User: How does a binder grip a surface where aromatic and aliphatic side chains lie among charged ones, covering the greasy parts without stranding a charge away from water? My target is a VOC family protein from Bacteroidota, and my design is an 89-residue minibinder.

Target: MEKKNYQLGQFVWADYATEQAEALKEFYKEVAGWKEHPIAMKDDAGDYQDYAMLTADNEAAGGVCHRRGVNSKIPSQWIMYIYAPDVDERLEKVLALGGKFIHGSKGKDDKYSFVIVEDPAGAVFGIGRME

Starting binder: GRILTEEELEEKIREYAERMSDEELERLYDFLQAHPVGEGRPVLLAYQAQKFLEKLAEEDPEISPEHIGKMMFLLPDVVEEVMEAVRRR

Backbone model:
Amino acid sequence: MEKKNYQLGQFVWADYATEQAEALKEFYKEVAGWKEHPIAMKDDAGDYQDYAMLTADNEAAGGVCHRRGVNSKIPSQWIMYIYAPDVDERLEKVLALGGKFIHGSKGKDDKYSFVIVEDPAGAVFGIGRME
Amino acid sequence: GRILTEEELEEKIREYAERMSDEELERLYDFLQAHPVGEGRPVLLAYQAQKFLEKLAEEDPEISPEHIGKMMFLLPDVVEEVMEAVRRR
């Protein structure tokens, strides 16, 4: 099924930044039957790998990544992402309704590619435009 | 195979991007402008950019898996240069 027809508010991805990425990617390979696809990464300390995790049929299932570089401030838990075509607009609503901003990354167009936020009860989730 | 230099890898990316249709190139450019793929989150976006480079490597025997990581860091700037040249003609 085509992936570019996301609906506003649809859960479309999940990933997990952790201090134990190497051990946990092995854990999920055993528990979920996932395969790893290394993603080349770099920070001031040097080169490393994060992991796109795939099902046996090579469908993207989730991400397991290090808490390094730009990802060092992200809460260490599975974070589910909802799709929104305009992330900046959604962030404004989060803040107006008592949520909190945790982290975000902007593209060269000066708009958020994604944000990681808390709802008013403290649940962490992501909002990304994914396209 | 030998390890290609950064300049040689940039040229490989440029040549491939120049062979894309204008429509395909614009979609890739828009994606790379919207998403700092070197940051790796959401991991799905970095994976999609890396799959593009893996397809390029399938077509070019000089490119090996070791080159893919370096090309990930070069990709946005090279595609931007190609798209800017297309828009100026």
């Amino acid at each position: 099924m085509e992936k570019k027809n996301y609906q506003l508010g649809q859960f479309v991805w999940a990933d997990y930044a952790t201090e134990q990425a190497e051990a946990l990617k092995e854990f999920y390979k055993e528990v979920a039957g996932w395969k790893e696809h290394p993603i080349a990464m770099k920070d001031d300390a040097g080169d490393y790998q994060d992991y796109a995790m795939l099902t046996a049929d090579n469908e993207a299932a989730g991400g397991v990544c290090h808490r390094r570089g730009v990802n060092s401030k992200i809460p260490s838990q599975w974070i589910m992402y909802i799709y929104a075509p305009d992330v900046d607009e959604r962030l404004e609503k989060v803040l107006a309704l008592g949520g909190k901003f945790i982290h975000g990354s902007k593209g060269k167009d000066d708009k958020y590619s994604f944000v990681i936020v808390e709802d008013p009860a403290g649940a962490v989730f992501g909002i990304g435009r994914m396209e | 195979g030998r390890i290609l230099t950064e300049e040689e890898l940039e040229e490989k990316i440029r040549e491939y991007a120049e062979r894309m249709s204008d429509e395909e190139l614009e979609r890739l450019y828009d994606f790379l402008q919207a998403h700092p793929v070197g940051e790796g989150r959401p991991v799905l976006l970095a994976y999609q950019a890396q799959k593009f480079l893996e397809k390029l490597a399938e077509e070019d025997p000089e490119i090996s898996p070791e080159h893919i990581g370096k090309m990930m860091f070069l990709l946005p700037d090279v595609v931007e240069e190609v798209m800017e040249a297309v828009r100026r003609r």

Reply: It has to match shape and polarity position by position. All structures and binding outcomes here are computed, not measured. Each round edits the incumbent, the best binder so far.

User: If you try D77->P in the binder, what do you anticipate?

Reply: Essentially no change in predicted binding. In helix 4, D77 forms a salt bridge with target K108, while proline finds no lasting partner. That bridge seems dispensable, perhaps because binder E80 also pairs with K108.

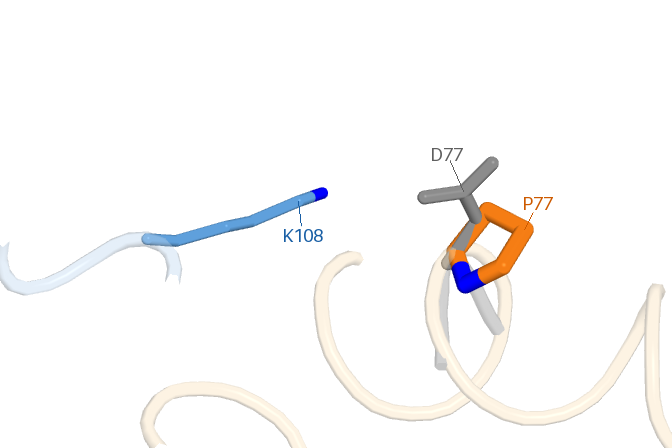
D77->P beside target K108, with the old side chain gray, the new one orange and target residues blue. The close-ups each come from a single predicted structure, whose polar contacts are dashed; a bond that most other predictions lack is treated as absent in the text.

User: How does A34->N compare with the incumbent?

Reply: It probably matches it. In helix 2, alanine's backbone hydrogen-bonds to target R129. Asparagine instead leans against R129 and bonds to the target's E131 backbone, but packing elsewhere on target V70 is lost, suggesting an even trade.

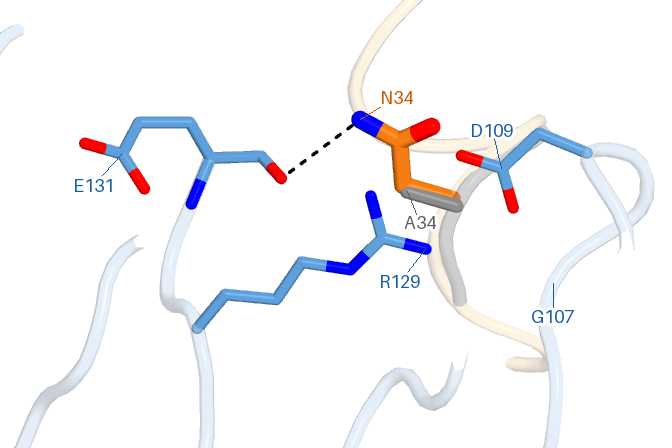
A34->N with target R129 and E131.

User: Does P36->W leave binding unchanged?

Reply: Yes, as modelled. The loop proline rests against target K106, whereas tryptophan settles on nothing. Losing that contact apparently costs little, and the larger ring adds no benefit.

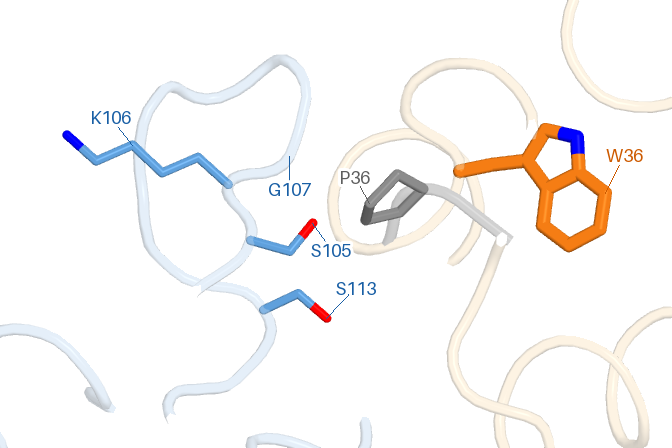
P36->W with target S105, K106, G107 and S113.

User: Does binding get worse or better with Q33->R plus E39->K?

Reply: Worse, the prediction says. Position 33, in helix 2, keeps its packing and backbone bond with target K108. In the loop, E39 hydrogen-bonds to target S105 and lies against V70, which lysine only grazes. Adding positive charge near a lysine-rich target loop may hurt, though this round cannot separate the edits.

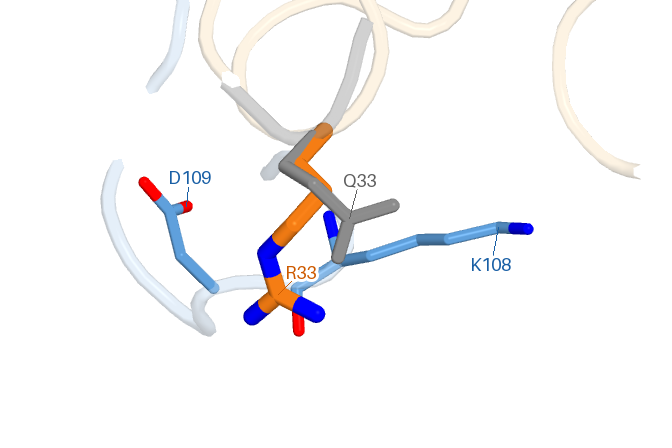
Q33->R with target K108 and D109.

User: I need a binder at least as good as the incumbent. Does D77->S clear that bar?

Reply: Yes, it is predicted to match. Like proline, serine gives up the bridge to target K108 without evident cost. Ties are not carried forward, so the starting design stays.

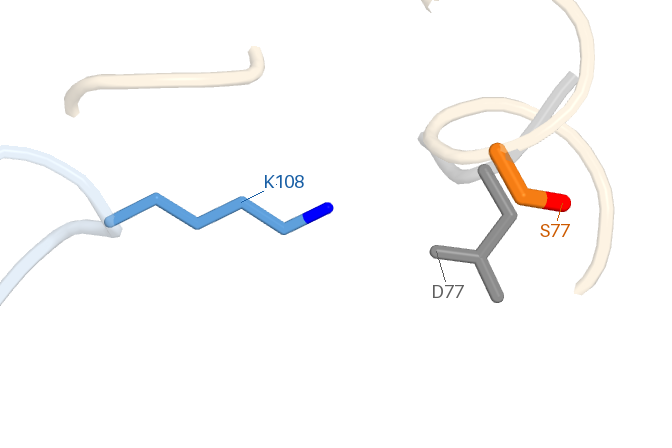
D77->S with target K108.

User: What would you anticipate from R27->F with Q48->R?

Reply: A predicted improvement, and both edits are kept. In helix 2, R27 has no stable partner, while phenylalanine lies against target M1, E2 and K3. In helix 3, Q48 just brushes target M130, while arginine hydrogen-bonds to the backbones of E2 and E131. Its long reach and multiple donors suit backbone carbonyls, but either edit could supply the gain.

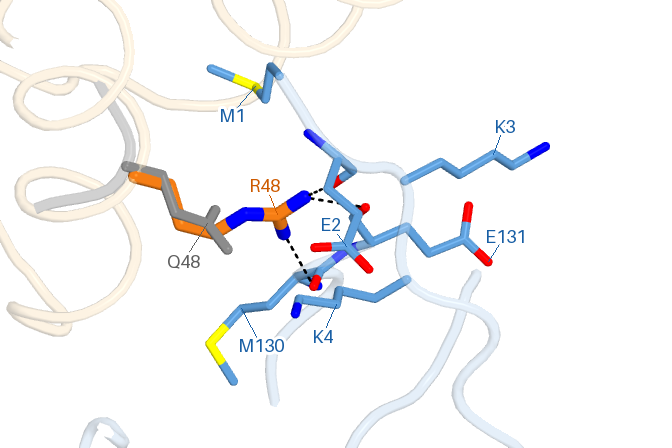
Q48->R with target E2, M130, E131 and their neighbours.

User: Evaluate A34->E plus G40->Y against the new incumbent.

Reply: The pair is predicted to underperform by a wide margin. Glutamate adds a salt bridge to target R129. Loop G40 hardly meets target M41, while tyrosine contacts V70. These gains don't explain the decline; possibly the loop needs glycine's backbone freedom.

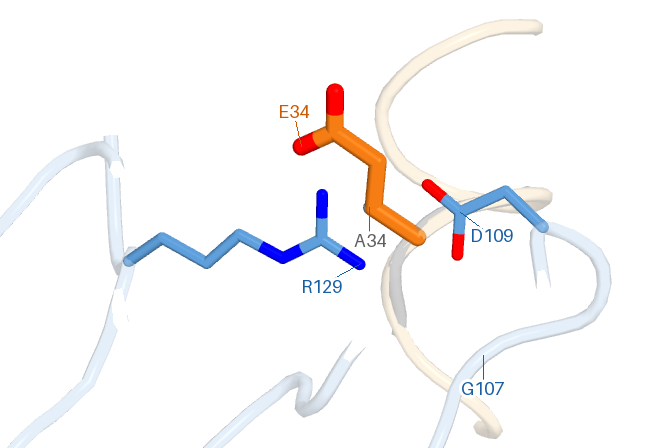
A34->E with target G107, D109 and R129.

User: Do R41->Y and R48->L leave binding unchanged?

Reply: No, predicted binding goes down. In the incumbent, loop R41 pairs with target D50 and hydrogen-bonds to N71. Tyrosine instead nestles among target D15, C65, N71, I74 and F114. Leucine's side chain cannot replace R48's bonds to the target backbone, a plausible cost, though neither edit is tested alone.

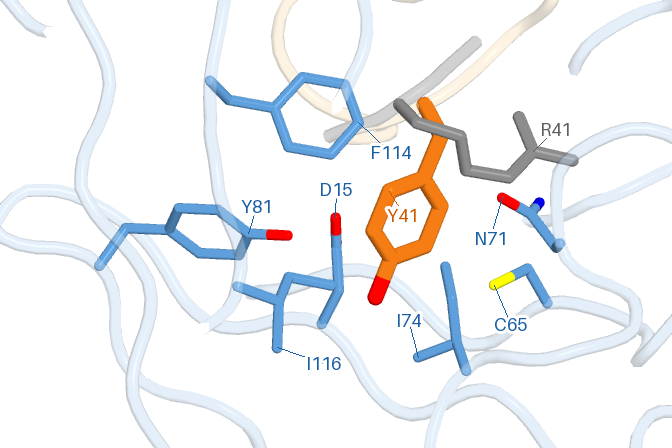
R41->Y with target D15, C65, N71, I74 and F114.

User: Is binding worse or better with A49->V?

Reply: Better, by prediction, and the edit joins the incumbent. Alanine in helix 3 scarcely reaches target M1, while valine sits against it. The extra methyl groups plausibly improve the hydrophobic fit. Elsewhere, binder Q33 gains a backbone bond to target D109.

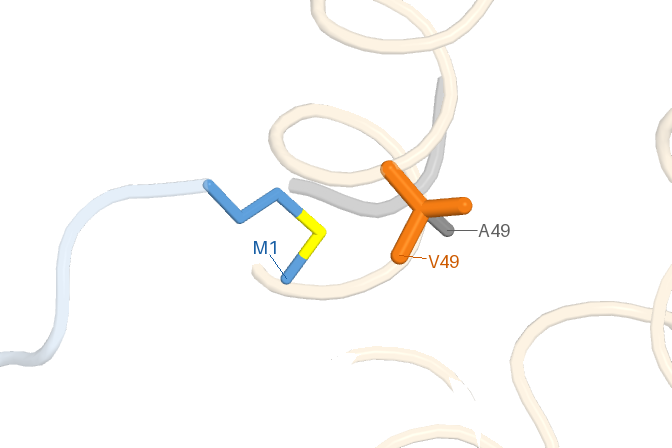
A49->V with target M1.

User: Is F27->R with Q33->R at least as good as the incumbent?

Reply: Yes, it is computed to match, so the incumbent stays. Restoring R27 removes the ring's packing on target M1 and K3, while R33 keeps the backbone bonds to K108 and D109 and adds a bond to K108. This hints that F27 is dispensable, although R33 could be compensating.

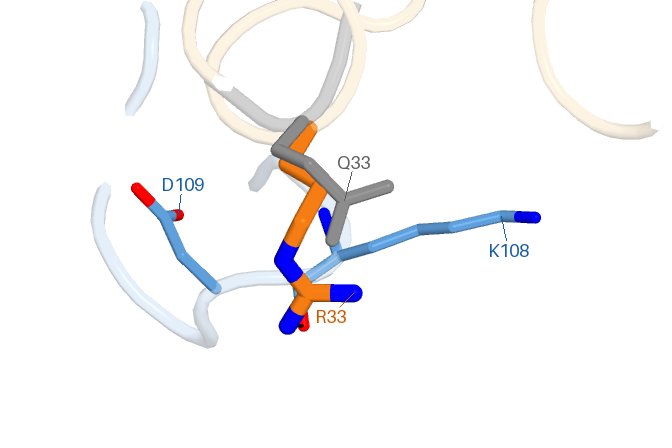
Q33->R with target K108 and D109.

User: What outcome do you expect from H35->R?

Reply: A decline in modelled binding. The loop histidine fits against target S113 and R129, hydrogen-bonding to both. Arginine keeps the bond to R129's backbone and gains a salt bridge with target E131, but abandons S113. A compact polar fit seems worth more here than another charge pair.

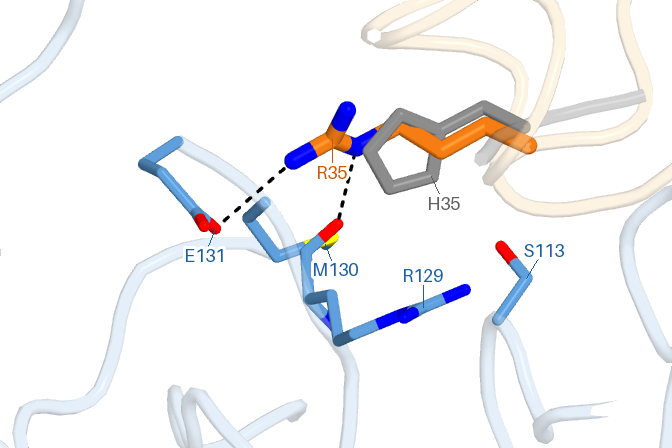
H35->R with target S113, R129 and E131.

User: How does R48->H with D77->W compare?

Reply: It is predicted to do far worse. The incumbent's R48 bonds to the target backbone at E2 and E131, and its D77 pairs with target K108. The variant cannot be placed reliably, so its contacts are unknown. Earlier tolerance at 77 casts suspicion on the shorter histidine, but bulky tryptophan may also interfere.

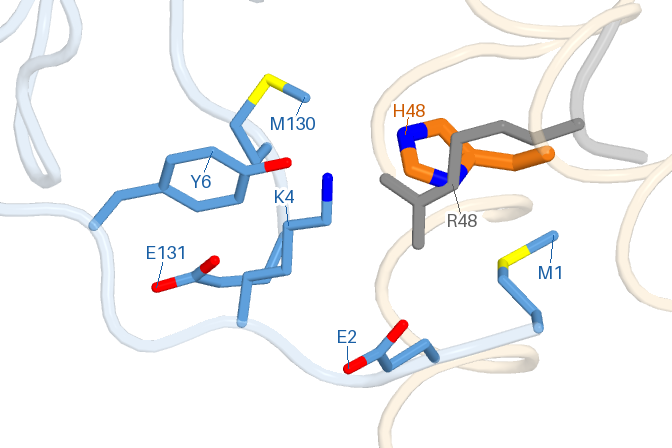
R48->H with target E2, K4, E131 and their neighbours.

User: Is binding unchanged by E39->F?

Reply: No, it is expected to drop. In this round both side chains only skim target M41 and V70, so direct contacts explain little. Binder R41 loses its hold on target V70, which may reflect a disturbed loop.

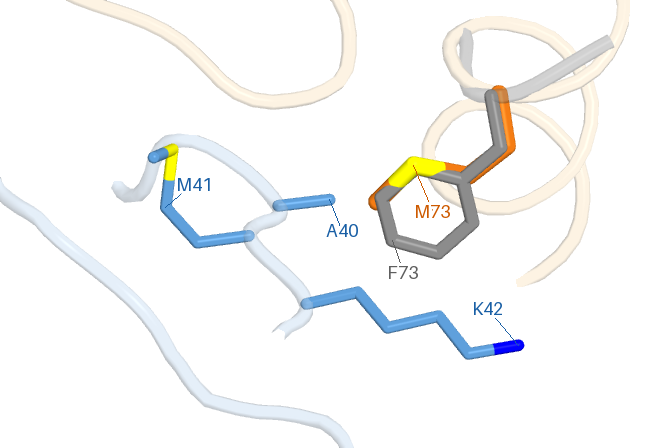
F73->M with target A40, M41 and K42.

User: Does F27->L with F73->M make binding worse or better?

Reply: Worse, as modelled; this round precedes E39->F and shares its incumbent. Leucine loses F27's contact with target K3 and only grazes M1. In helix 4, methionine covers target A40, M41 and K42 just as F73 does. Flat rings may fit better, but neither edit is isolated.

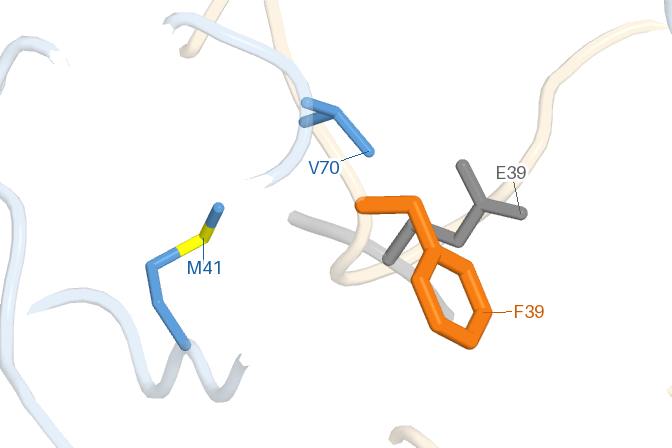
E39->F with target M41 and V70.

User: Does R48->E with V49->A at least equal the incumbent?

Reply: No, its predicted binding falls far short. Glutamate forms a salt bridge with target K4 but cannot donate arginine's hydrogen bonds to the E2 and E131 backbones, and those acidic residues may repel it. Alanine also surrenders valine's packing on target M1, so both edits probably contribute.

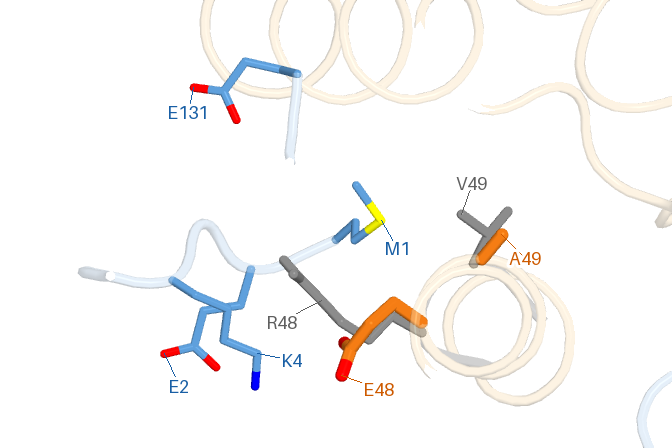
R48->E and V49->A with target M1, E2, K4 and E131.

User: What would you anticipate from Q33->E?

Reply: Essentially no predicted change. Glutamate keeps the packing on target K108 and the bonds to K108 and D109. Those bonds join backbone to backbone, which probably explains the indifference to charge.

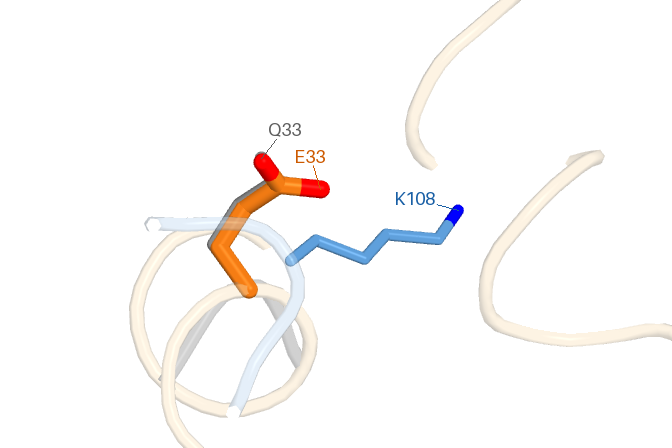
Q33->E with target K108.

User: Evaluate R41->M with Q50->N against the incumbent.

Reply: The pair is predicted to outperform it, and both edits carry forward. Here R41 hydrogen-bonds to target V70, N71, H103 and S105, whereas methionine tucks among D15, C65, N71, I74 and F114. In helix 3, asparagine loses Q50's bonds to target H37 and P38. A flexible, uncharged chain may suit the partly greasy pocket around binder position 41, but the credit belongs to the pair.

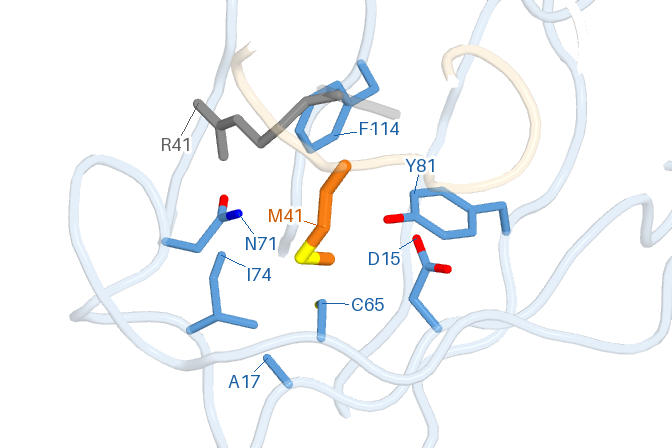
R41->M with target D15, C65, N71, I74 and F114.

User: Does L44->F leave binding unchanged?

Reply: No, computed binding goes down. Leucine in helix 3 rests on target W13, and phenylalanine reaches Y81 and M130 as well. Meanwhile binder E39 loses contacts with target V70 and N71, so the larger ring may shift the surrounding fit.

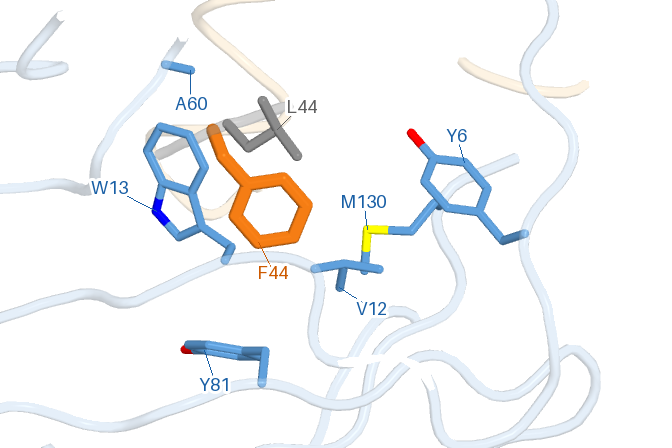
L44->F with target W13, Y81 and M130.

User: Is binding worse or better with Q33->F?

Reply: Most likely neither, according to the prediction. Phenylalanine keeps the backbone bond and packing with target K108 and also touches D109, while binder E39 loses contacts. Again this side chain seems to matter little, and Q33 stays.

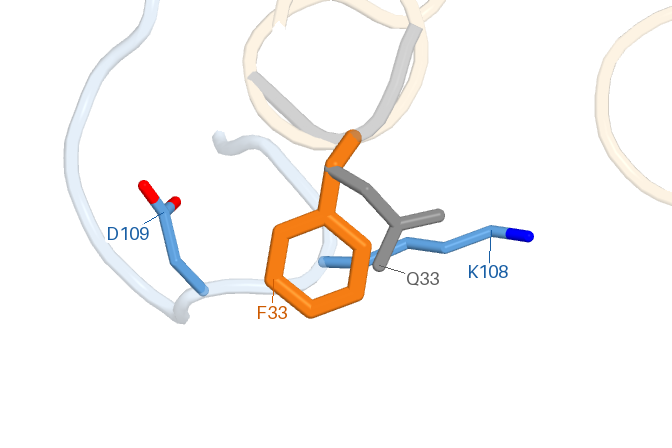
Q33->F with target K108 and D109.

User: Which design is best overall?

Reply: The incumbent carrying R27->F, R41->M, Q48->R, A49->V and Q50->N. It has a confidently modelled interface and is predicted to bind far better than the start.

Final binder: GRILTEEELEEKIREYAERMSDEELEFLYDFLQAHPVGEGMPVLLAYRVNKFLEKLAEEDPEISPEHIGKMMFLLPDVVEEVMEAVRRR

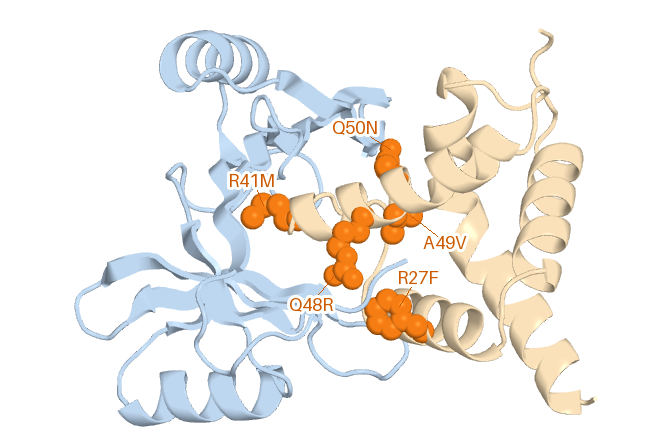
The final complex, with the target pale blue, the binder pale orange and side chains that differ from the start as orange spheres.

User: What does this target want from a binder?

Reply: The predictions favor arginine at binder position 48, donating hydrogen bonds to backbone at both ends of the target chain, and valine at 49 against target M1. They favor histidine at 35 beside target S113, leucine at 44 on W13, and methionine at 41 near C65, I74 and F114, the last tested only alongside N50. Binder P42, V43 and Y47 cover the target's strands, though no edit probes them.

Positions 33, 36 and 77 appear tolerant, while evidence for the rings at 27 and 73 comes only from paired edits. The predictions argue against replacing R48, H35 or E39, enlarging L44, or combining A34->E with G40->Y. An added salt bridge or a bigger ring is not enough by itself: the side chain has to suit the space and preserve the contacts around it.